# Mutating a minibinder against a Rickettsia nuclease

The target was the putative pre-16S rRNA nuclease of Rickettsia rickettsii.

Target sequence: MIIKNLQEFYRLLIPNAPLIAIDYGSKKLGIALSNQELSIAMPLNTITEINTKIVITVLLNIIEKYKVCGVIIGLPIDMSGAVTEQTNIVMKFAEELAKSINLPIYLQDERLTTKAANNLLKSFGVKRKDRNNNDDAVAASMILETVLDSIKNI

Starting binder: SLQARLLNAAKQIAPFIDAESARENFLVALNRYVRKAKEQGPEYGVSEKEARELLKRFEEWLAQ

Co-folded model of the target and the binder:
């Protein structure tokens, strides 16, 4: 069930259970997980598969193993506020996921993320890691951090 | 404490990924909290020294 209001999303959560956040890309999907206290966001994984059924199966496995109680999906909206083709693709993915889970899903406007400022040196000083370069999972953790910070203010 | 919450979160997440990825993901989180301490004050993050100690503790835990 897709929830548009953060306060309603929060009311549907169970205590002491983590959230998962998804940065849905065209070629890769970044995943982040919170702690059970909803105070820490960490990158988890990058899925390089683009097949929706396979992606959903991987997500279902993670949800069960970590006892996830809610899902956040980053919603890529143009800075002007316009809905783009990517916005619609992400919304369709969210709808497919909603058919497969009984958890609340919140769409976080990516223009509002706590993404690191342009003076971040992560891509400048740490170029390539052959194993597990997870820039997409890092982006997912920033989306999740934004939501966790917003929840603190409710 | 924030340090305890950071270490425990890393331990909660680690079981489903390889140890090197778990270490790298924790390092990314620690860097964000070092930045938070510098920008918002020490209660909002950790010092660089504290981050190094947390990483070492996590690495020791992974090696068990």
């Amino acid at each position: 069930m897709i929830i548009k209001n953060l306060q309603e999303f929060y009311r549907l959560l169970i205590p002491n259970a983590p959230l998962i956040a998804i940065d849905y890309g065209s070629k890769k999907l970044g995943i982040a997980l919170s702690n059970q206290e909803l105070s820490i966001a960490m990158p988890l994984n990058t899925i390089t598969e683009i097949n929706t059924k396979i992606v959903i199966t991987v997500l279902l496995n993670i949800i069960e193993k970590y006892k996830v109680c809610g899902v956040i999906i980053g919603l890529p909206i143009d800075m002007s506020g316009a809905v783009t083709e990517q916005t619609n693709i992400v919304m369709k993915f969210a709808e497919e996921l909603a058919k497969s889970i009984n958890l609340p899903i919140y769409l976080q406007d990516e223009r509002l993320t706590t993404k690191a400022a342009n003076n971040l040196l992560k891509s400048f000083g740490v170029k390539r890691k052959d194993r597990n370069n997870n820039d997409d999972a890092v982006a997912a953790s920033m989306i999740l951090e934004t939501v966790l910070d917003s929840i603190k203010n409710i | 404490s924030l340090q305890a919450r950071l270490l425990n979160a890393a331990k909660q997440i680690a079981p489903f990924i390889d140890a090197e990825s778990a270490r790298e993901n924790f390092l990314v989180a620690l860097n964000r909290y070092v930045r938070k301490a510098k920008e918002q004050g020490p209660e909002y993050g950790v010092s660089e020294k504290e981050a190094r100690e947390l990483l070492k503790r996590f690495e020791e835990w992974l090696a068990q």

Every structure here was computed, and every binding outcome was inferred from those models rather than measured.

## Step 1: N25R

With N25R, in helix 2, the binder was predicted to bind much more weakly. Asn25 had hydrogen-bonded to the backbone of target Pro43 and Leu44, a job for which arginine was probably too long. The variant could not be placed reliably.

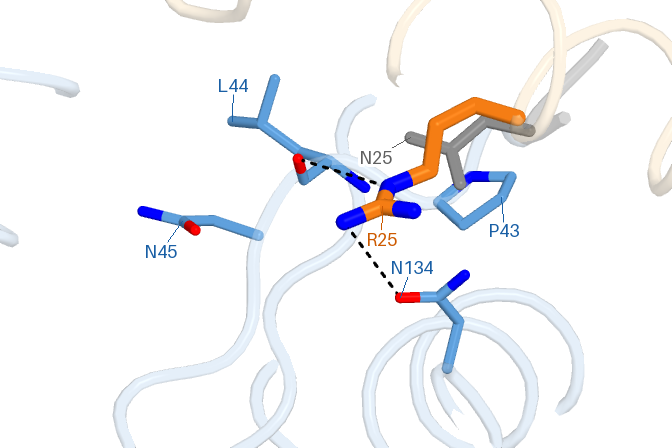
N25R beside target Pro43, Leu44 and Asn134, with the old side chain gray, the new one orange and target residues blue. In every panel, a dashed line is a polar contact in that particular model; a bond that most other predictions lack is treated as absent in the text.

## Step 2: R32F and K36A

Predicted affinity fell steeply with R32F and K36A, both in helix 2. Arg32 had hydrogen-bonded to target Ser141 and the Ala41 backbone, and both original residues had formed salt bridges with target Glu145. Neither replacement could supply that chemistry, which may explain why no convincing complex emerged.

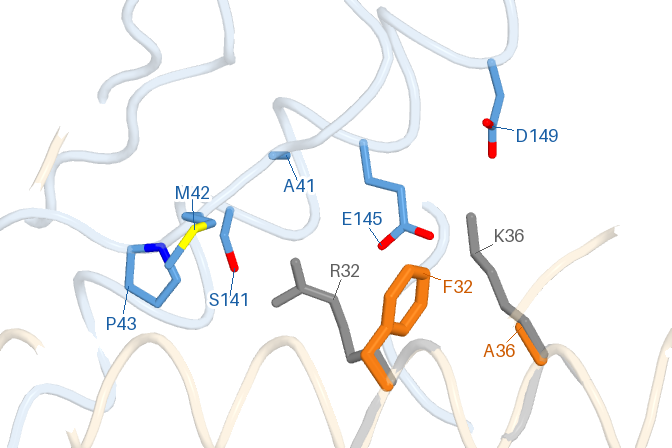
R32F and K36A overlaid on the earlier pose, near target Ala41, Ser141 and Glu145.

## Step 3: A9Y

The predicted effect of A9Y, in helix 1, was negative. Ala9 had rested against target Ile40. The variant's position was uncertain, so crowding by the ring was only a plausible cause.

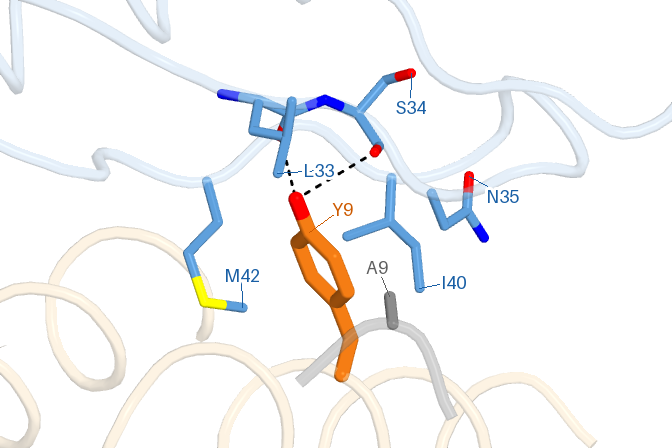
A9Y near target Leu33, Ile40 and Met42.

## Step 4: Y33L

Y33L, in helix 2, sharply lowered predicted affinity. Tyr33 had hydrogen-bonded to the backbone of target Ser39. No dependable pose was found with leucine, perhaps because it lacks both the reach and the hydroxyl.

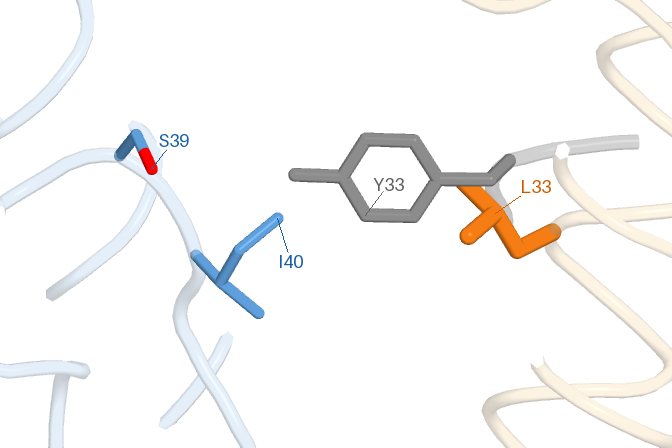
Y33L overlaid on the earlier pose, beside target Ser39 and Ile40.

## Step 5: N25D and A29E

Together, N25D and A29E gave much weaker predicted binding, and the docking became uncertain. Aspartate cannot donate hydrogen bonds as the Asn25 amide can, while glutamate put bulk and charge where Ala29 had touched the hydrophobic target Met42. Either helix 2 mutation could have been responsible.

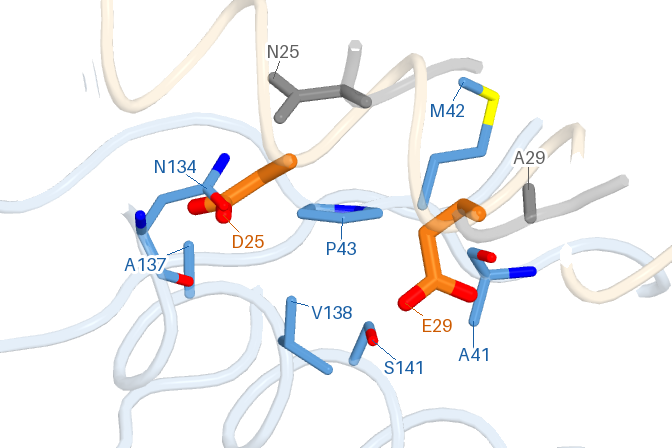
N25D and A29E overlaid on the earlier pose, near target Met42, Pro43 and Asn134.

## Step 6: A10Y and F16Y

Predicted affinity fell with A10Y and F16Y, in helix 1. Tyr10 kept alanine's contact with target Met42, adding Pro43 and a hydrogen bond to the Ala41 backbone. Tyr16, like phenylalanine, lay against target Lys65 and Tyr66. However, binder Phe26 and Ala29 lost target Met42, and binder Ile13 lost its backbone hydrogen bond to Tyr66, suggesting that added bulk displaced existing contacts.

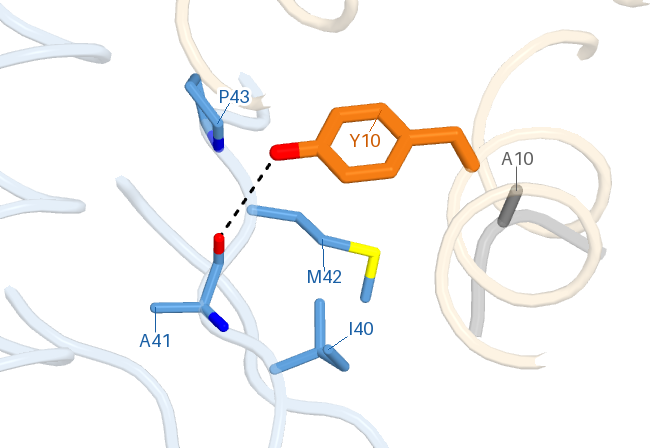
A10Y near target Ala41, Met42 and Pro43.

## Step 7: Q12F

The Q12F variant was predicted to bind more tightly and replaced the starting design as the current lead. In helix 1, Gln12 had touched target Gln36 and hydrogen-bonded to its backbone. Phe12 gave up that bond but nestled among target Pro18, Gln36 and Tyr66, where covering nonpolar surface apparently mattered more.

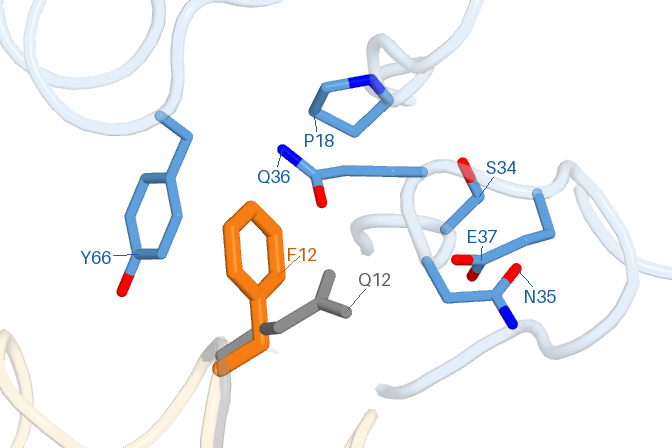
Q12F among target Pro18, Gln36 and Tyr66.

## Step 8: I13F and E24L

Adding I13F and E24L had a strongly negative predicted effect. Phe13 kept isoleucine's contacts with target Leu33 and Met42 and reached Ser34, but lost the backbone bond to Tyr66, while its neighbor Phe12 left target Pro18 and Gln36. In helix 2, Leu24 traded a salt bridge to target Arg131 and a hydrogen bond to Asn134 for packing against Val126 and Asn134. Crowding in helix 1 and the lost polar contacts were both possible causes.

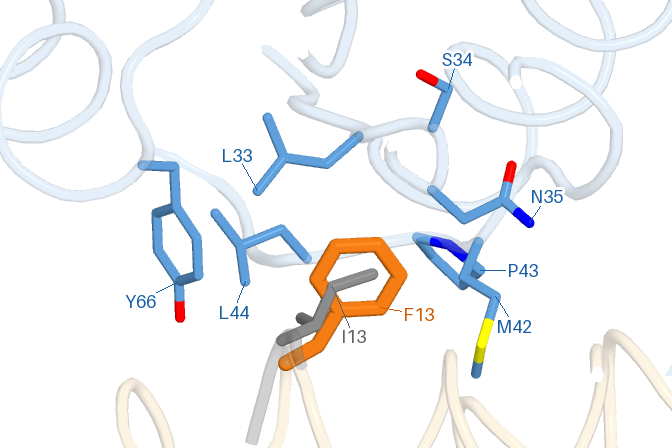
I13F near target Leu33, Ser34, Met42 and Tyr66.

## Step 9: E24Q

E24Q left predicted affinity essentially unchanged and was not kept. Gln24 made no persistent contact, so glutamate's bonds to target Arg131 and Asn134 seemed dispensable. Their loss alone was therefore unlikely to explain step 8.

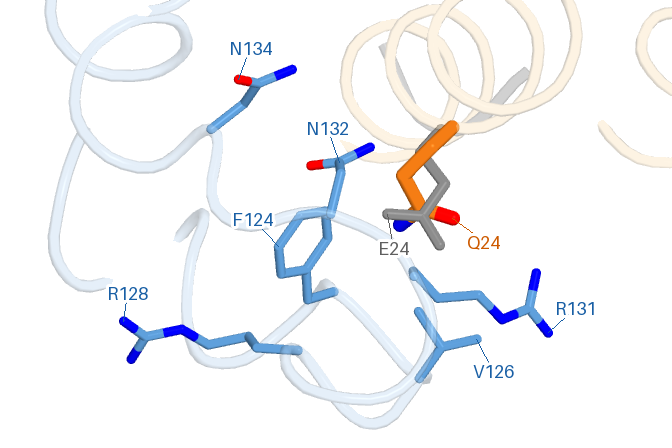
E24Q near target Arg128, Arg131 and Asn134.

## Step 10: A9I and N25M

Predicted binding weakened greatly with A9I and N25M. Ile9 reached beyond target Ile40 to Ser34, Asn35 and Met42, but binder Phe12 lost target Pro18 and Gln36, and binder Ile17 lost Leu44. Met25 touched target Pro43 and Asn134 without asparagine's bonds to the backbone. The new packing apparently could not offset these losses.

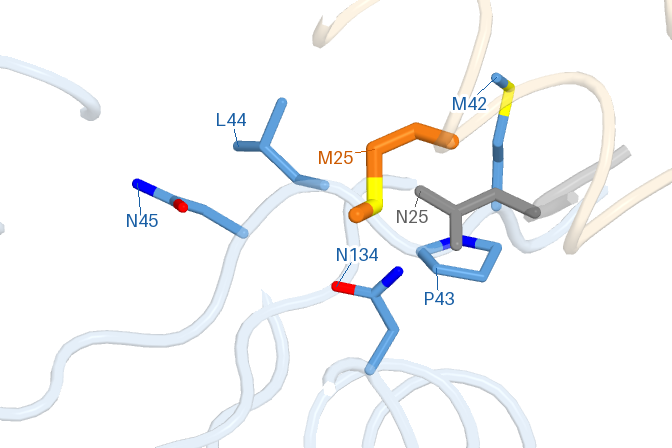
N25M beside target Pro43, Leu44 and Asn134.

## Step 11: F12S and F16E

Combining F12S and F16E lowered predicted affinity. Ser12 only grazed target Tyr66, vacating the patch the ring had covered. Glu16 formed a salt bridge with target Lys65 and touched Leu44, but no longer lay against Tyr66. The charge pair seemed a poor exchange for aromatic packing.

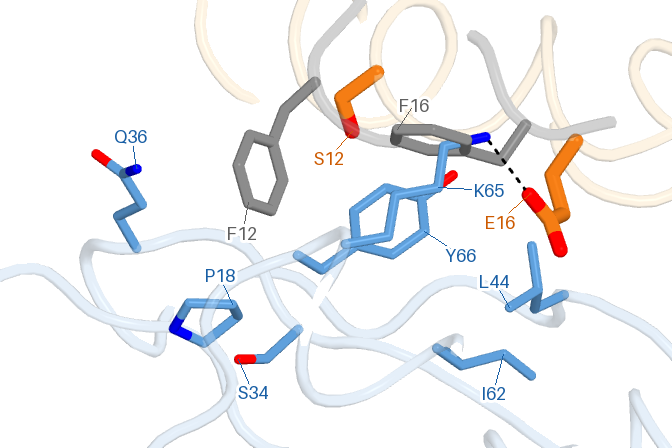
F12S and F16E near target Pro18, Leu44, Lys65 and Tyr66.

## Step 12: A10L and Y33M

A large fall in predicted affinity followed A10L and Y33M. In the current lead, Ala10 had brushed target Met42 and Tyr33 had leaned on target Ile40. Without a trustworthy pose, the cause remained unclear, though the result echoed steps 4 and 6.

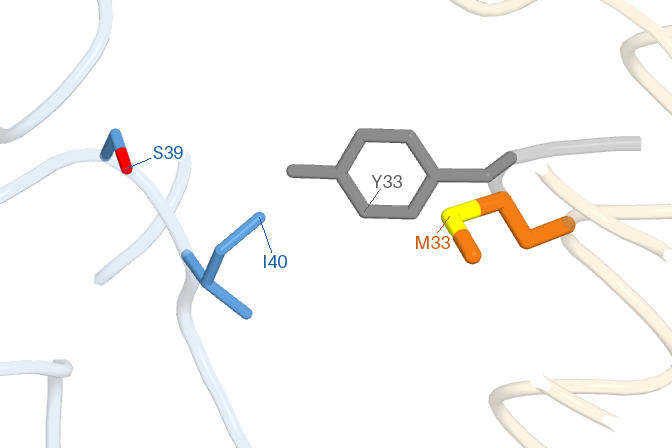
Y33M overlaid on the earlier pose, beside target Ser39 and Ile40.

## Step 13: R5H and F26A

The variant carrying R5H and F26A was predicted to bind far more weakly. His5, in helix 1, kept arginine's contact with target Ile40, adding Glu37 and a hydrogen bond to Ser39. Ala26, in helix 2, hardly reached target Met42, which phenylalanine had covered. The missing ring was the likelier cause, although neither mutation was tested alone.

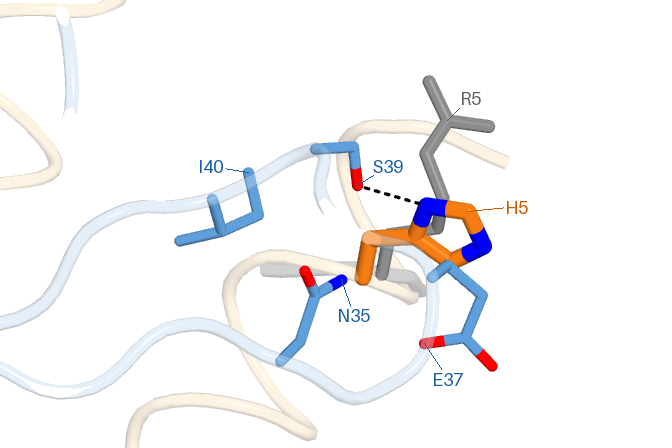
R5H near target Glu37, Ser39 and Ile40.

## Step 14: L6I

L6I, in helix 1, had a negative predicted effect. Leu6 had packed against target Ile40, whereas Ile6 scarcely met it. Branching nearer the backbone probably put the same hydrophobic volume in a less useful place.

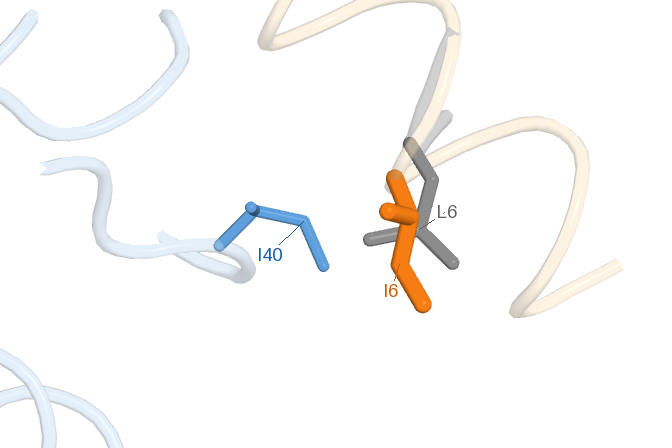
L6I beside target Ile40.

## Step 15: I13A and S21T

Predicted affinity rose sharply with I13A and S21T, and both joined Q12F in the current lead. Ala13 shed isoleucine's contacts with target Leu33 and Met42 but kept the backbone bond to Tyr66. Thr21, in helix 2, grazed target Leu44, where serine had made no lasting contact. Meanwhile, binder Phe12 gained target Leu33, and binder Phe16 gained target Leu44 and Asn45. A smaller residue 13 may have let both rings settle closer, but its contribution could not be separated from that of Thr21.

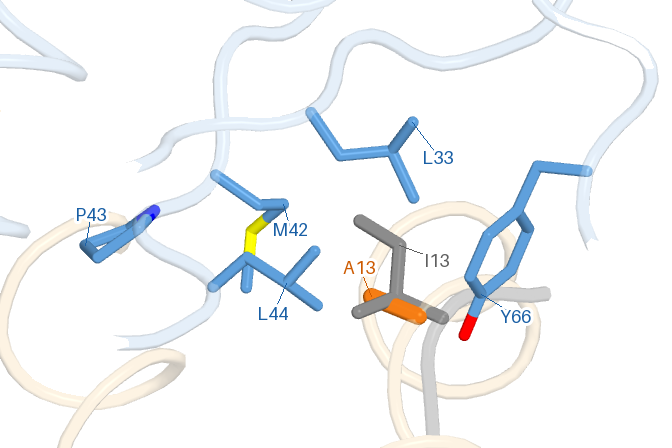
I13A near target Leu33, Met42, Leu44 and Tyr66.

## Step 16: F16M

Predicted binding held roughly steady with F16M, so the current lead stood. Met16 retained target Ile62 and Tyr66, including the backbone hydrogen bond, and exchanged Leu44 and Asn45 for Lys65. A flexible hydrophobic chain apparently served about as well as the ring.

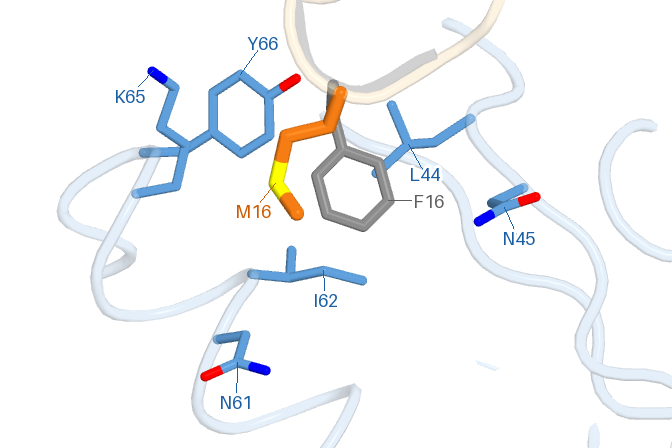
F16M among target Leu44, Ile62, Lys65 and Tyr66.

## Step 17: L2I

The predicted effect of L2I, early in helix 1, was neutral, and it was not carried forward. Leu2 had only skimmed target Ile40, and Ile2 had no stable partner, as might be expected at the interface's edge. Binder Tyr33 regained its bond to the target Ser39 backbone without evident benefit.

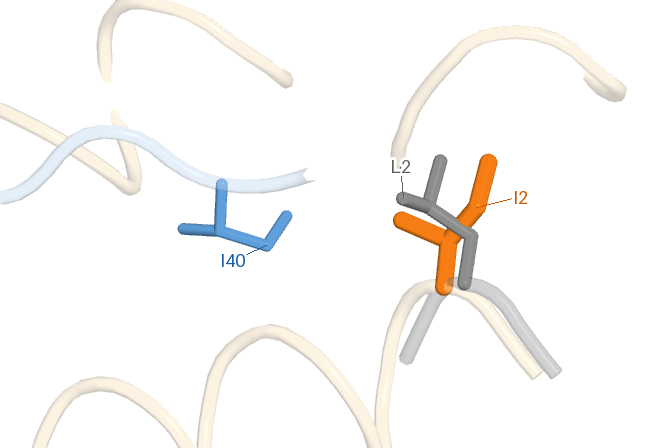
L2I near target Ile40.

## The final design and what the target wants

The best design overall came from step 15. It carried Q12F, I13A and S21T and was predicted to bind far more tightly than the starting binder.

Final binder: SLQARLLNAAKFAAPFIDAETARENFLVALNRYVRKAKEQGPEYGVSEKEARELLKRFEEWLAQ

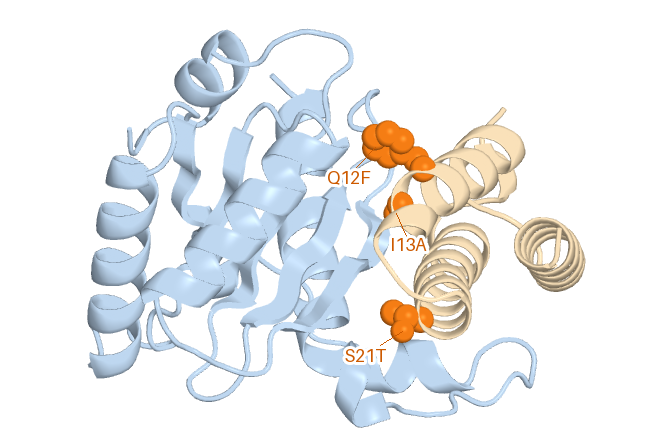
The final complex, with the target pale blue, the binder pale orange and the side chains changed by Q12F, I13A and S21T as orange spheres.

On binder helix 1, the predictions favored well-fitted hydrophobic side chains: leucine at 6 against target Ile40, phenylalanine at 12 between target Pro18 and Tyr66, and phenylalanine or methionine at 16 beside target Ile62. Alanine was favored at 9, 10 and 13, the last together with Thr21, though mostly on evidence from paired mutations.

On helix 2, they favored Asn25 bonding to the target backbone at Pro43 and Leu44, and Tyr33 beside target Ser39 and Ile40. Paired mutations also supported keeping Phe26 and Ala29 over target Met42, and the positive Arg32 and Lys36 facing target Glu145. Binder positions 2 and 24 tolerated conservative changes.

The models argued against enlarging the small interface residues, replacing the helix 1 rings with polar side chains, or giving up the polar anchors at 25, 32 and 36. Extra contacts at a mutated residue often accompanied weaker predicted binding when established ones were lost elsewhere.